The target is a tRNA-specific adenosine deaminase: MRNAGRREAGSGKRPRPGSPADEAGIAAALEEARKAASIGEVPVGAVVFRDGVVVVRAHNESVTRRDPTAHAELLALQQALSLLRTDRLNDCTLYVTLEPCAQCAGAIVLAKVGRVVFGAYDPKAGMGGSVGDVLRHPQLNHRPEVVAGMREEECGDLLAEFFRARR

The starting binder is a nanobody of 118 residues: EVQLLESGGGEVQPGGSLRLSCAASGFTFGMGSMHWYRQAPGKQREWVSTIYSSGSTKYAESVKGRFTISRDNAKNTLYLQMSSLRAEDTAVYYCARRYWFLGLHYVWGQGTLVTVKP

Backbone model:
Amino acid sequence: MRNAGRREAGSGKRPRPGSPADEAGIAAALEEARKAASIGEVPVGAVVFRDGVVVVRAHNESVTRRDPTAHAELLALQQALSLLRTDRLNDCTLYVTLEPCAQCAGAIVLAKVGRVVFGAYDPKAGMGGSVGDVLRHPQLNHRPEVVAGMREEECGDLLAEFFRARR
Amino acid sequence: EVQLLESGGGEVQPGGSLRLSCAASGFTFGMGSMHWYRQAPGKQREWVSTIYSSGSTKYAESVKGRFTISRDNAKNTLYLQMSSLRAEDTAVYYCARRYWFLGLHYVWGQGTLVTVKP
């Protein structure tokens, strides 16, 4: 019998999909999305967790920076790589309130992110399965674990409310 | 290209039932929410119901308890089961998918007419 202490040694164990850790992560990302909304940014929030703790928080800043690439995911990943002084995030989970677009899905793959949890689907630009699937492309050398649709209703309704209020 | 095609409309007496269908193509149907809207003559298009990828549902207050939204991911088909129909339910019913790129947008079907006779 050889299972005591093997792959279940405490460090490095990934959260289970929909676990309390995933609920906390998506809730933190939603908090960032609401901050974005309050300052006139498209309400997308992203957080990076490692070992159950928040590493970085970010939200969309494309209006503030006058930079259409300044997406919540990209900012969070750049900050996490810098803060952790590493070139890979394979022991991290990225929580984001909107399905990553092609840019952010590419960044997730390049940064070797271990897990991605996203809320609302993006039928027009989403690359977590909606338009295409860069996150899990079979010919790329890295594929994060993906949990889709966490608090989908709340994440999507925040976007809908934001755009309705500003037409 | 995303396409939505509604069917199942028709004439019905008050208190009657109808089942609307929406055939979907051009996207991964089970990913994301789907919606029913309706537009009565001379009125703005109004939200009726939403089903999320989780299977969770929401309804406008005016139809709660009488309408049931569902979907069959194997058939790429969205449904609206309508019962206890009233004259005020007379409208063109639209299947819809929403997306967020550069604002809030919808893809609509062509609509199917439901007429509840007096």

The site on the target has a helical part (E152, E153, G156, D157, L159, A160, F163 and R164) and a part made of loops (V42, L98, A120 to K124, and G128 to S130). Residues are numbered sequentially along each chain, not by an antibody scheme.

All structures here are computed rather than measured, so every effect on binding is a prediction too. Each mutant is made from the best design so far, the incumbent, and ranked against it. The first incumbent is the starting nanobody, which has no reliable modeled position on the target, so its contacts are unknown.

## F101L

Does F101L, in the binder's CDR3, cost us anything in binding? Yes, predicted binding falls, and the start remains the incumbent. Leucine keeps the position hydrophobic without the aromatic ring, but neither version settles on the target, so no contact explains the loss.

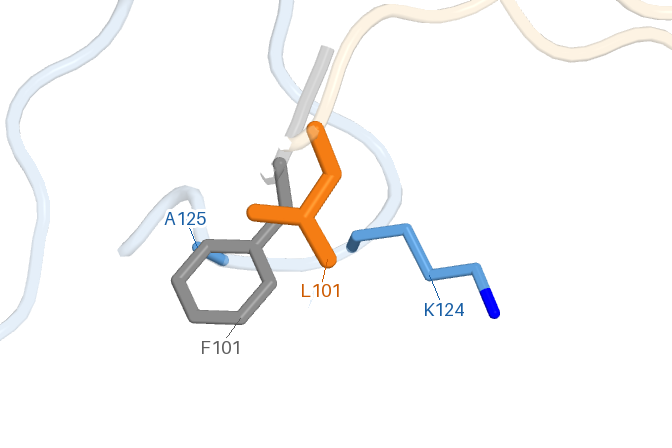
F101L is shown near target K124 and A125, with the old side chain gray, the new one orange and the target's residues blue. The close-ups each come from a single predicted structure, whose polar contacts are dashed; some don't hold up in repeat predictions, and the text doesn't count them.

## S54Y/R97M

Could S54Y/R97M, which enlarges a CDR2 residue and removes a CDR3 charge, cost the binder some of its grip? Yes, the modeled grip loosens. The mutant's placement is also uncertain, and the two mutations cannot be judged separately.

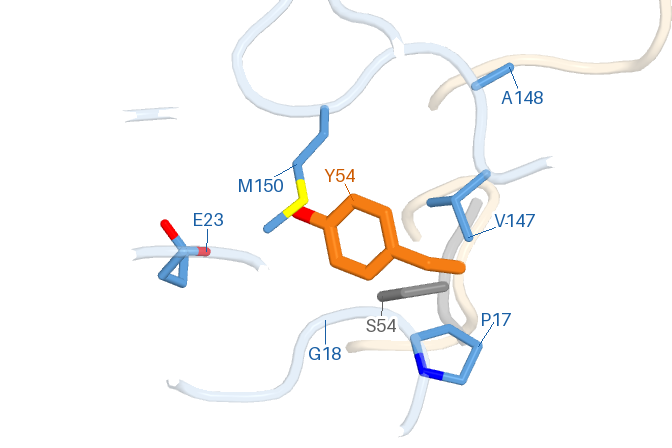
S54Y is shown in overlaid models with target P17, G18, E23, V147, A148 and M150.

## L104W

How about L104W, a bulky ring in CDR3: good idea or bad idea for binding? Bad idea; predicted binding drops. There are no dependable contacts before or after to say why.

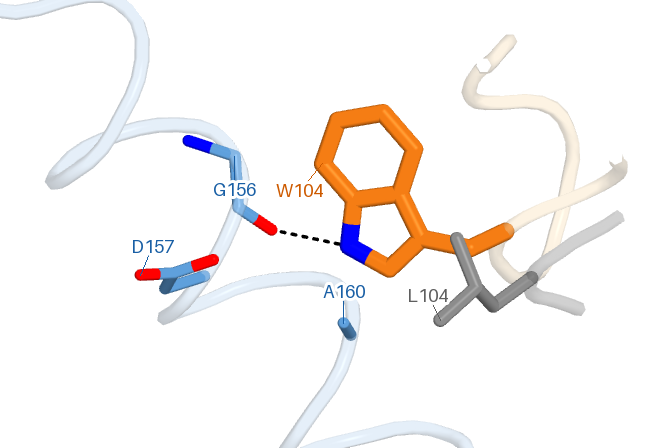
L104W is shown in overlaid models with target G156, D157 and A160.

## S53K

Does S53K, which puts a long, positive side chain in CDR2, cost any binding? Yes, the prediction is weaker binding. Although the site has several acidic residues, the added charge does not bring the nanobody to a definite position.

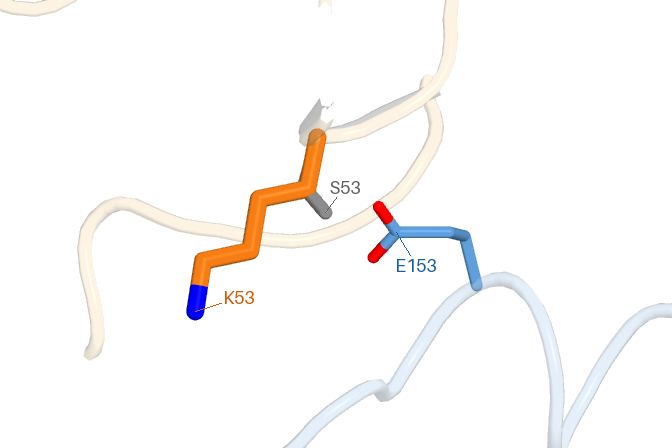
S53K is shown in overlaid models with target E153.

## S53V

Could S53V, a small hydrophobic choice at the same position, weaken the binder's hold? Yes, the computed hold slackens, and the start is still the incumbent. Valine and lysine both lack serine's hydroxyl, which may matter, though these models are too uncertain to show it.

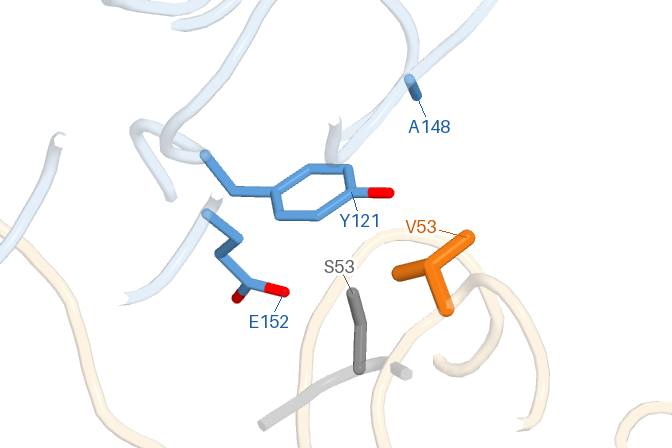
S53V is shown with target Y121, A148 and E152.

## W100S

Is W100S, which trades a large CDR3 ring for a small polar group, a good idea or a bad one? A good one: predicted affinity rises, and this mutant becomes the incumbent.

The nanobody now takes a definite position, with its S100 just brushing target K124. So light a contact suggests that the gain comes from removing tryptophan, which may fit poorly in this version of the loop.

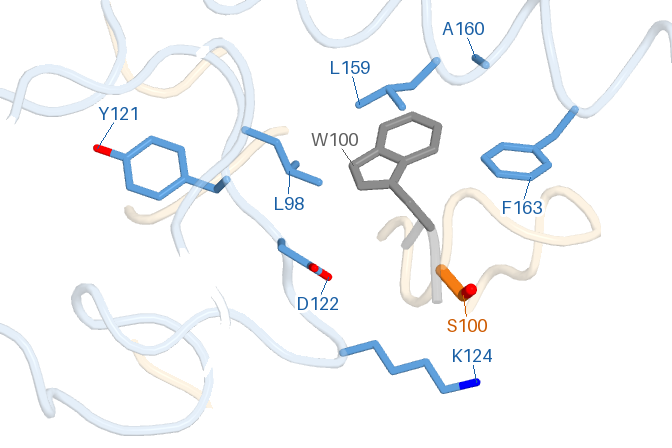
W100S is shown with target L98, Y121, D122, K124, L159, A160 and F163.

## T28L

Binder T28, in CDR1, grazes target G129. Does T28L cost us anything? Yes, some predicted binding is lost, and the nanobody's position becomes uncertain again. A small polar side chain probably suits the exposed backbone of this glycine-containing loop better than leucine does.

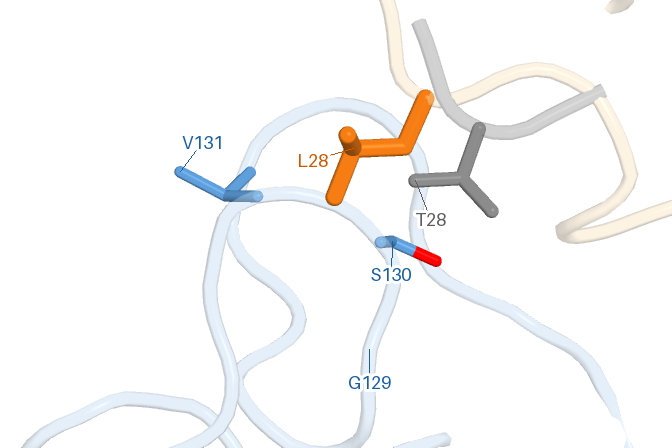
T28L is shown with target G129, S130 and V131.

## Y99L/G103A

In CDR3, Y99 makes a backbone-to-backbone hydrogen bond with target K124, while G103 has no lasting contact. Could Y99L/G103A cost some grip? Yes, the grip is expected to loosen, and no clear binding mode remains. Leucine retains the backbone groups needed for that bond, so either mutation may act by changing the loop's shape.

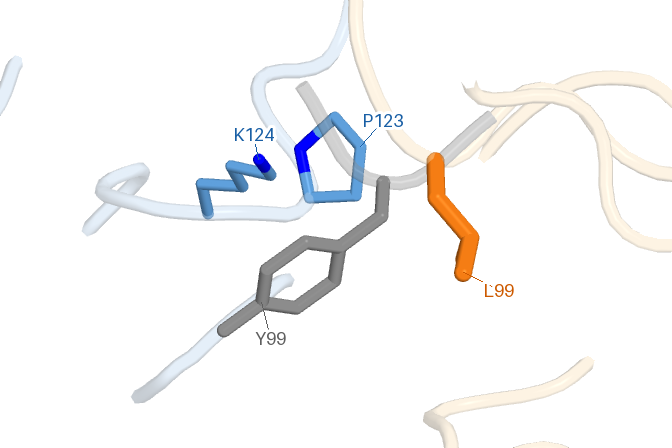
Y99L is shown with target P123 and K124.

## G32Y/S53L

Binder G32, in CDR1, lightly touches target Y121 and E152. Binder S53 rests against Y121 and hydrogen-bonds to E152 through both backbone and side chain. Is G32Y/S53L a good idea or a bad one? A bad one: predicted binding drops sharply, and the mutant cannot be placed reliably. Leucine cannot make serine's side-chain bond, and tyrosine may crowd the space around glycine. Either could be responsible.

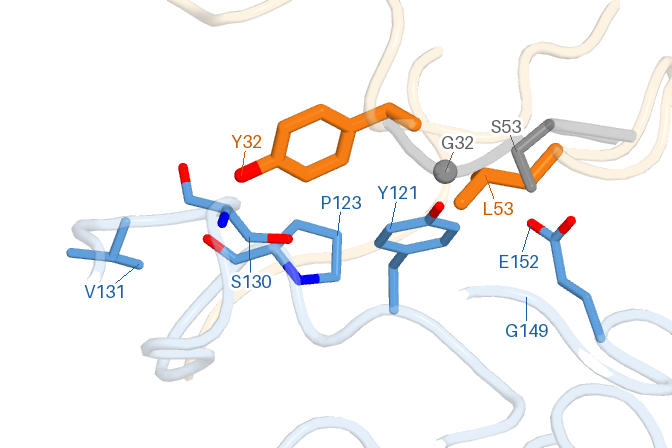
G32Y/S53L is shown in overlaid models with target Y121, P123, S130, V131, G149 and E152.

## S33K

Binder S33, in CDR1, only just reaches target E152. Does S33K cost anything in binding? Yes, a great deal in the prediction, and the defined interface disappears. Lysine complements the glutamate's charge, but there may be too little room for so long a side chain.

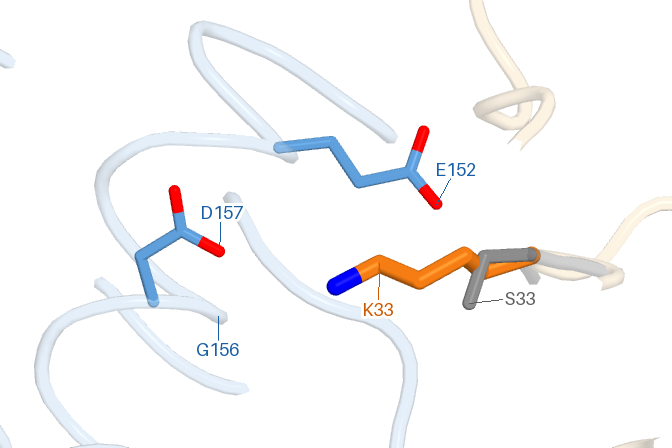
S33K is shown in overlaid models with target E152, G156 and D157.

## G32Y/R97L

Binder G32 skims target Y121 and E152, and R97 in CDR3 leans on target P123. Could G32Y/R97L loosen the grip? Yes, the modeled grip is far weaker, with no settled placement. Both mutants containing G32Y fare very poorly, which casts suspicion on bulk at 32, but neither tests it alone.

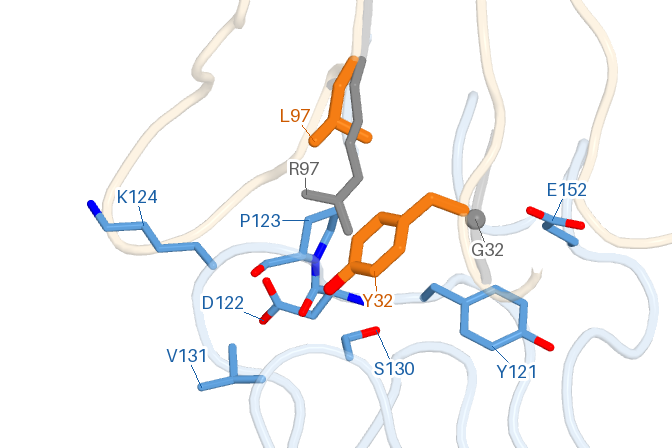
G32Y/R97L is shown in overlaid models with target Y121 to K124, S130, V131 and E152.

## S53N

Binder S53 sits against target Y121 and hydrogen-bonds to target E152. What about S53N, which stays polar: good idea or bad? Bad; predicted affinity falls steeply, and the model no longer finds a trustworthy fit. Asparagine can form hydrogen bonds, so polarity alone seems insufficient. Taken with lysine, valine and leucine, it suggests that the position needs both serine's small size and its hydroxyl.

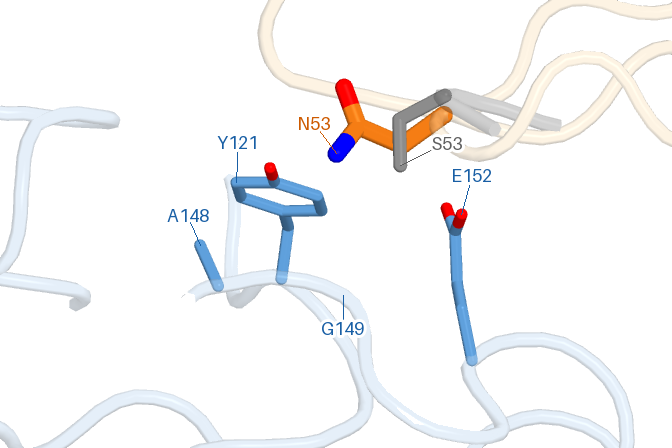
S53N is shown in overlaid models with target Y121, A148, G149 and E152.

## Y99F

Binder Y99 bonds to target K124 through the backbone. Does Y99F, which removes only the side-chain hydroxyl, cost us anything? Yes, the computed loss is large, and the binder's position is left in doubt. The backbone bond does not explain this. The hydroxyl may help hold CDR3 in shape, which would also fit the result for Y99L/G103A.

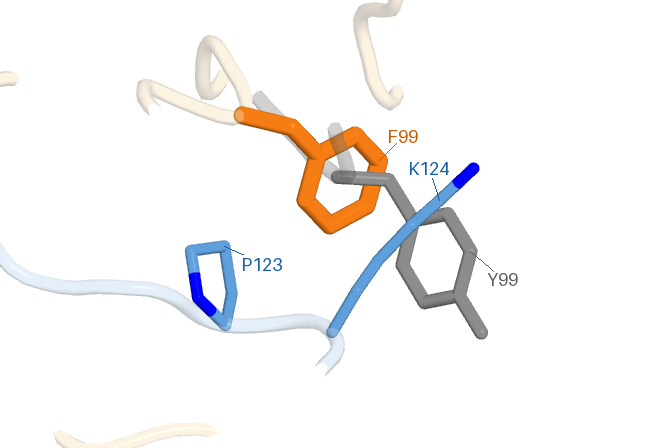
Y99F is shown with target P123 and K124.

## Y52F

Binder Y52, in CDR2, lies against target E152 and E153. Could Y52F cost the binder some of its hold? Yes, the predicted hold weakens, and the new contacts cannot be read with confidence. Tyrosine's hydroxyl plausibly makes it a better neighbor for two glutamates than a bare ring is.

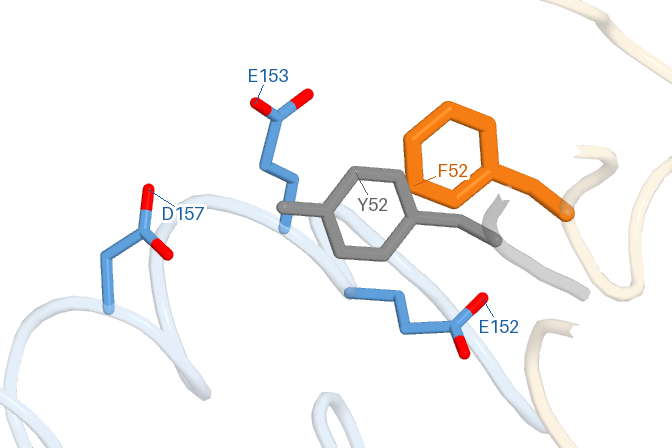
Y52F is shown with target E152, E153 and D157.

## G32D/L102V

Binder G32 is in faint contact with target Y121 and E152, while L102 in CDR3 presses on target F163. Is G32D/L102V good or bad for binding? Bad: predicted binding is far weaker, and no firm arrangement emerges. Aspartate may repel E152, or the shorter valine may lose hydrophobic contact. The pair does not separate these possibilities.

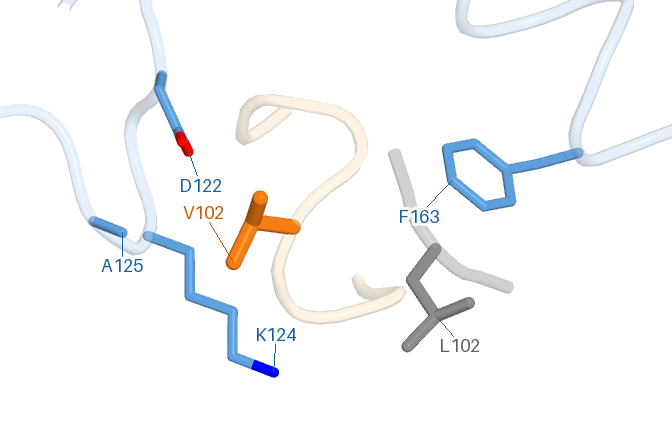
L102V is shown in overlaid models with target D122, K124, A125 and F163.

## R97D/S100D

Binder R97 rests on target P123, and S100 brushes target K124. Does R97D/S100D cost any binding? Yes, the predicted cost is heavy, and the nanobody has no dependable position. An aspartate at 100 could in principle pair with K124, but reversing the charge at 97 may disturb CDR3, and two added acids may suit this partly acidic site poorly. The incumbent still carries only W100S.

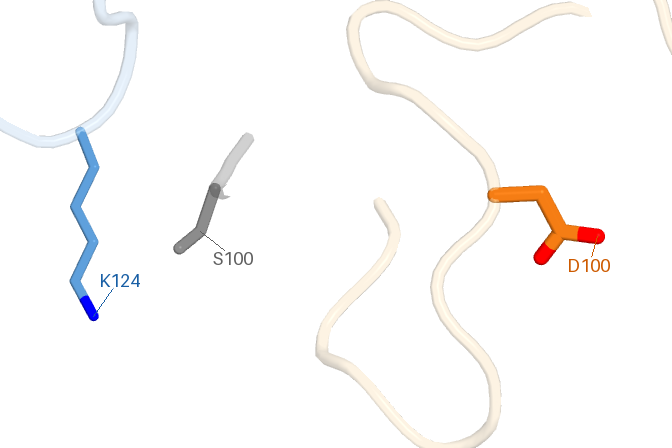
S100D is shown in overlaid models with target K124.

## F101S

Binder F101 lies across target G156, L159, A160 and F163 in the helical part of the site. Could F101S cost the binder some of its grip? No, the modeled grip tightens, and F101S joins W100S in the incumbent.

Binder S101 hydrogen-bonds to the backbone of target Y121. Binder L102 now reaches target L98, and binder L104 meets target F163. The loop seems to rearrange, gaining a polar bond while its leucines supply hydrophobic contact. The leucine of F101L offers no such side-chain bond, although that mutant also still carries W100.

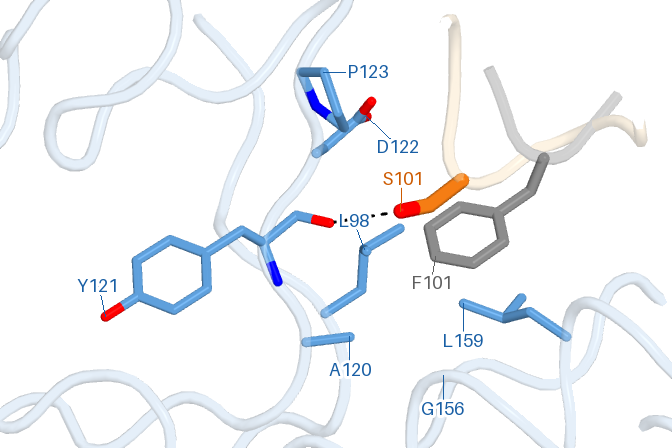
F101S is shown with target L98, A120 to P123, G156 and L159.

## S100Y/L102D

In this incumbent, binder S100 rests against target K124, and binder L102 against target L98 and F163. So, S100Y/L102D: good idea or bad idea? Good idea; predicted affinity rises, and both mutations are kept.

Binder Y100 nestles against target A120, G156, L159 and A160 and hydrogen-bonds to the backbone of target Y121, while binder S101 loses its own bond there. Binder D102 forms a salt bridge with target K124. Elsewhere, binder R98 gains a salt bridge with target D157 and contact with target A160, and binder Y99 settles against target P123.

Tyrosine covers much of the surface that F101 covers in the W100S mutant. A ring at 100 may therefore be welcome once 101 is small, which could explain why tryptophan fares poorly beside F101. Neither new mutation is tested alone, so the gain belongs to the pair.

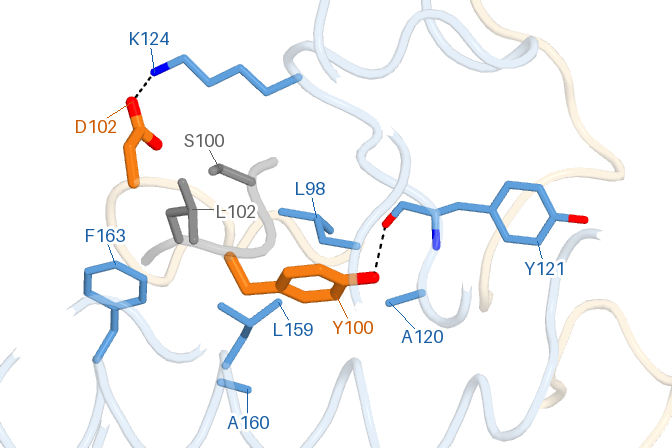
S100Y/L102D is shown in overlaid models with target L98, A120, Y121, K124, L159, A160 and F163.

## The best design and what the target favors

Which design ranks highest? It is the one with W100Y/F101S/L102D relative to the start: EVQLLESGGGEVQPGGSLRLSCAASGFTFGMGSMHWYRQAPGKQREWVSTIYSSGSTKYAESVKGRFTISRDNAKNTLYLQMSSLRAEDTAVYYCARRYYSDGLHYVWGQGTLVTVKP

Its predicted binding is far better than the start's, and its interface is modeled with moderate confidence.

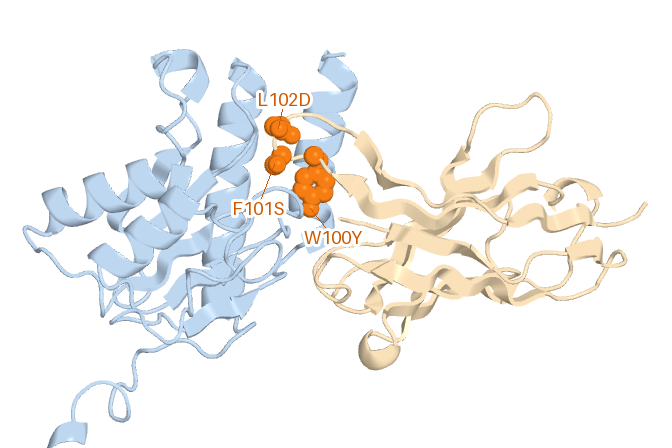
The whole complex is shown with the target pale blue, the binder pale orange and the side chains of W100Y/F101S/L102D as orange spheres.

What does this target want from a binder? In CDR3, the predictions favor one aromatic side chain on the patch formed by target G156, L159 and A160, with polar neighbors. In the best design, Y100 fills that role, and S101 hydrogen-bonds to target D122. Complementary charges flank them, with binder R98 pairing with target D157 and binder D102 with target K124. Binder Y99 lies on target P123 and K124, and L104 adds contact with target A160 and R164.

In CDR2, they favor serine at 53, against target Y121 and bonded to E152, and tyrosine at 52, beside target E152 and E153. Binder K58 forms salt bridges with target E153 and D157. In CDR1, T28 bonds to the backbone of target G129, and M31 lies against target Y121 and G129. Binder M31, K58 and R98 are never varied, so their roles rest on modeled contacts alone.

The predictions disfavor replacing binder S53, removing the hydroxyl from Y52 or Y99, putting leucine at 28 or lysine at 33, and keeping W100 beside F101. Tryptophan at 104 also ranks lower, though it is tried only in the starting design. Every mutant that alters G32 or R97 ranks lower too, but always with a second mutation present, so keeping those two is a cautious choice on weaker evidence.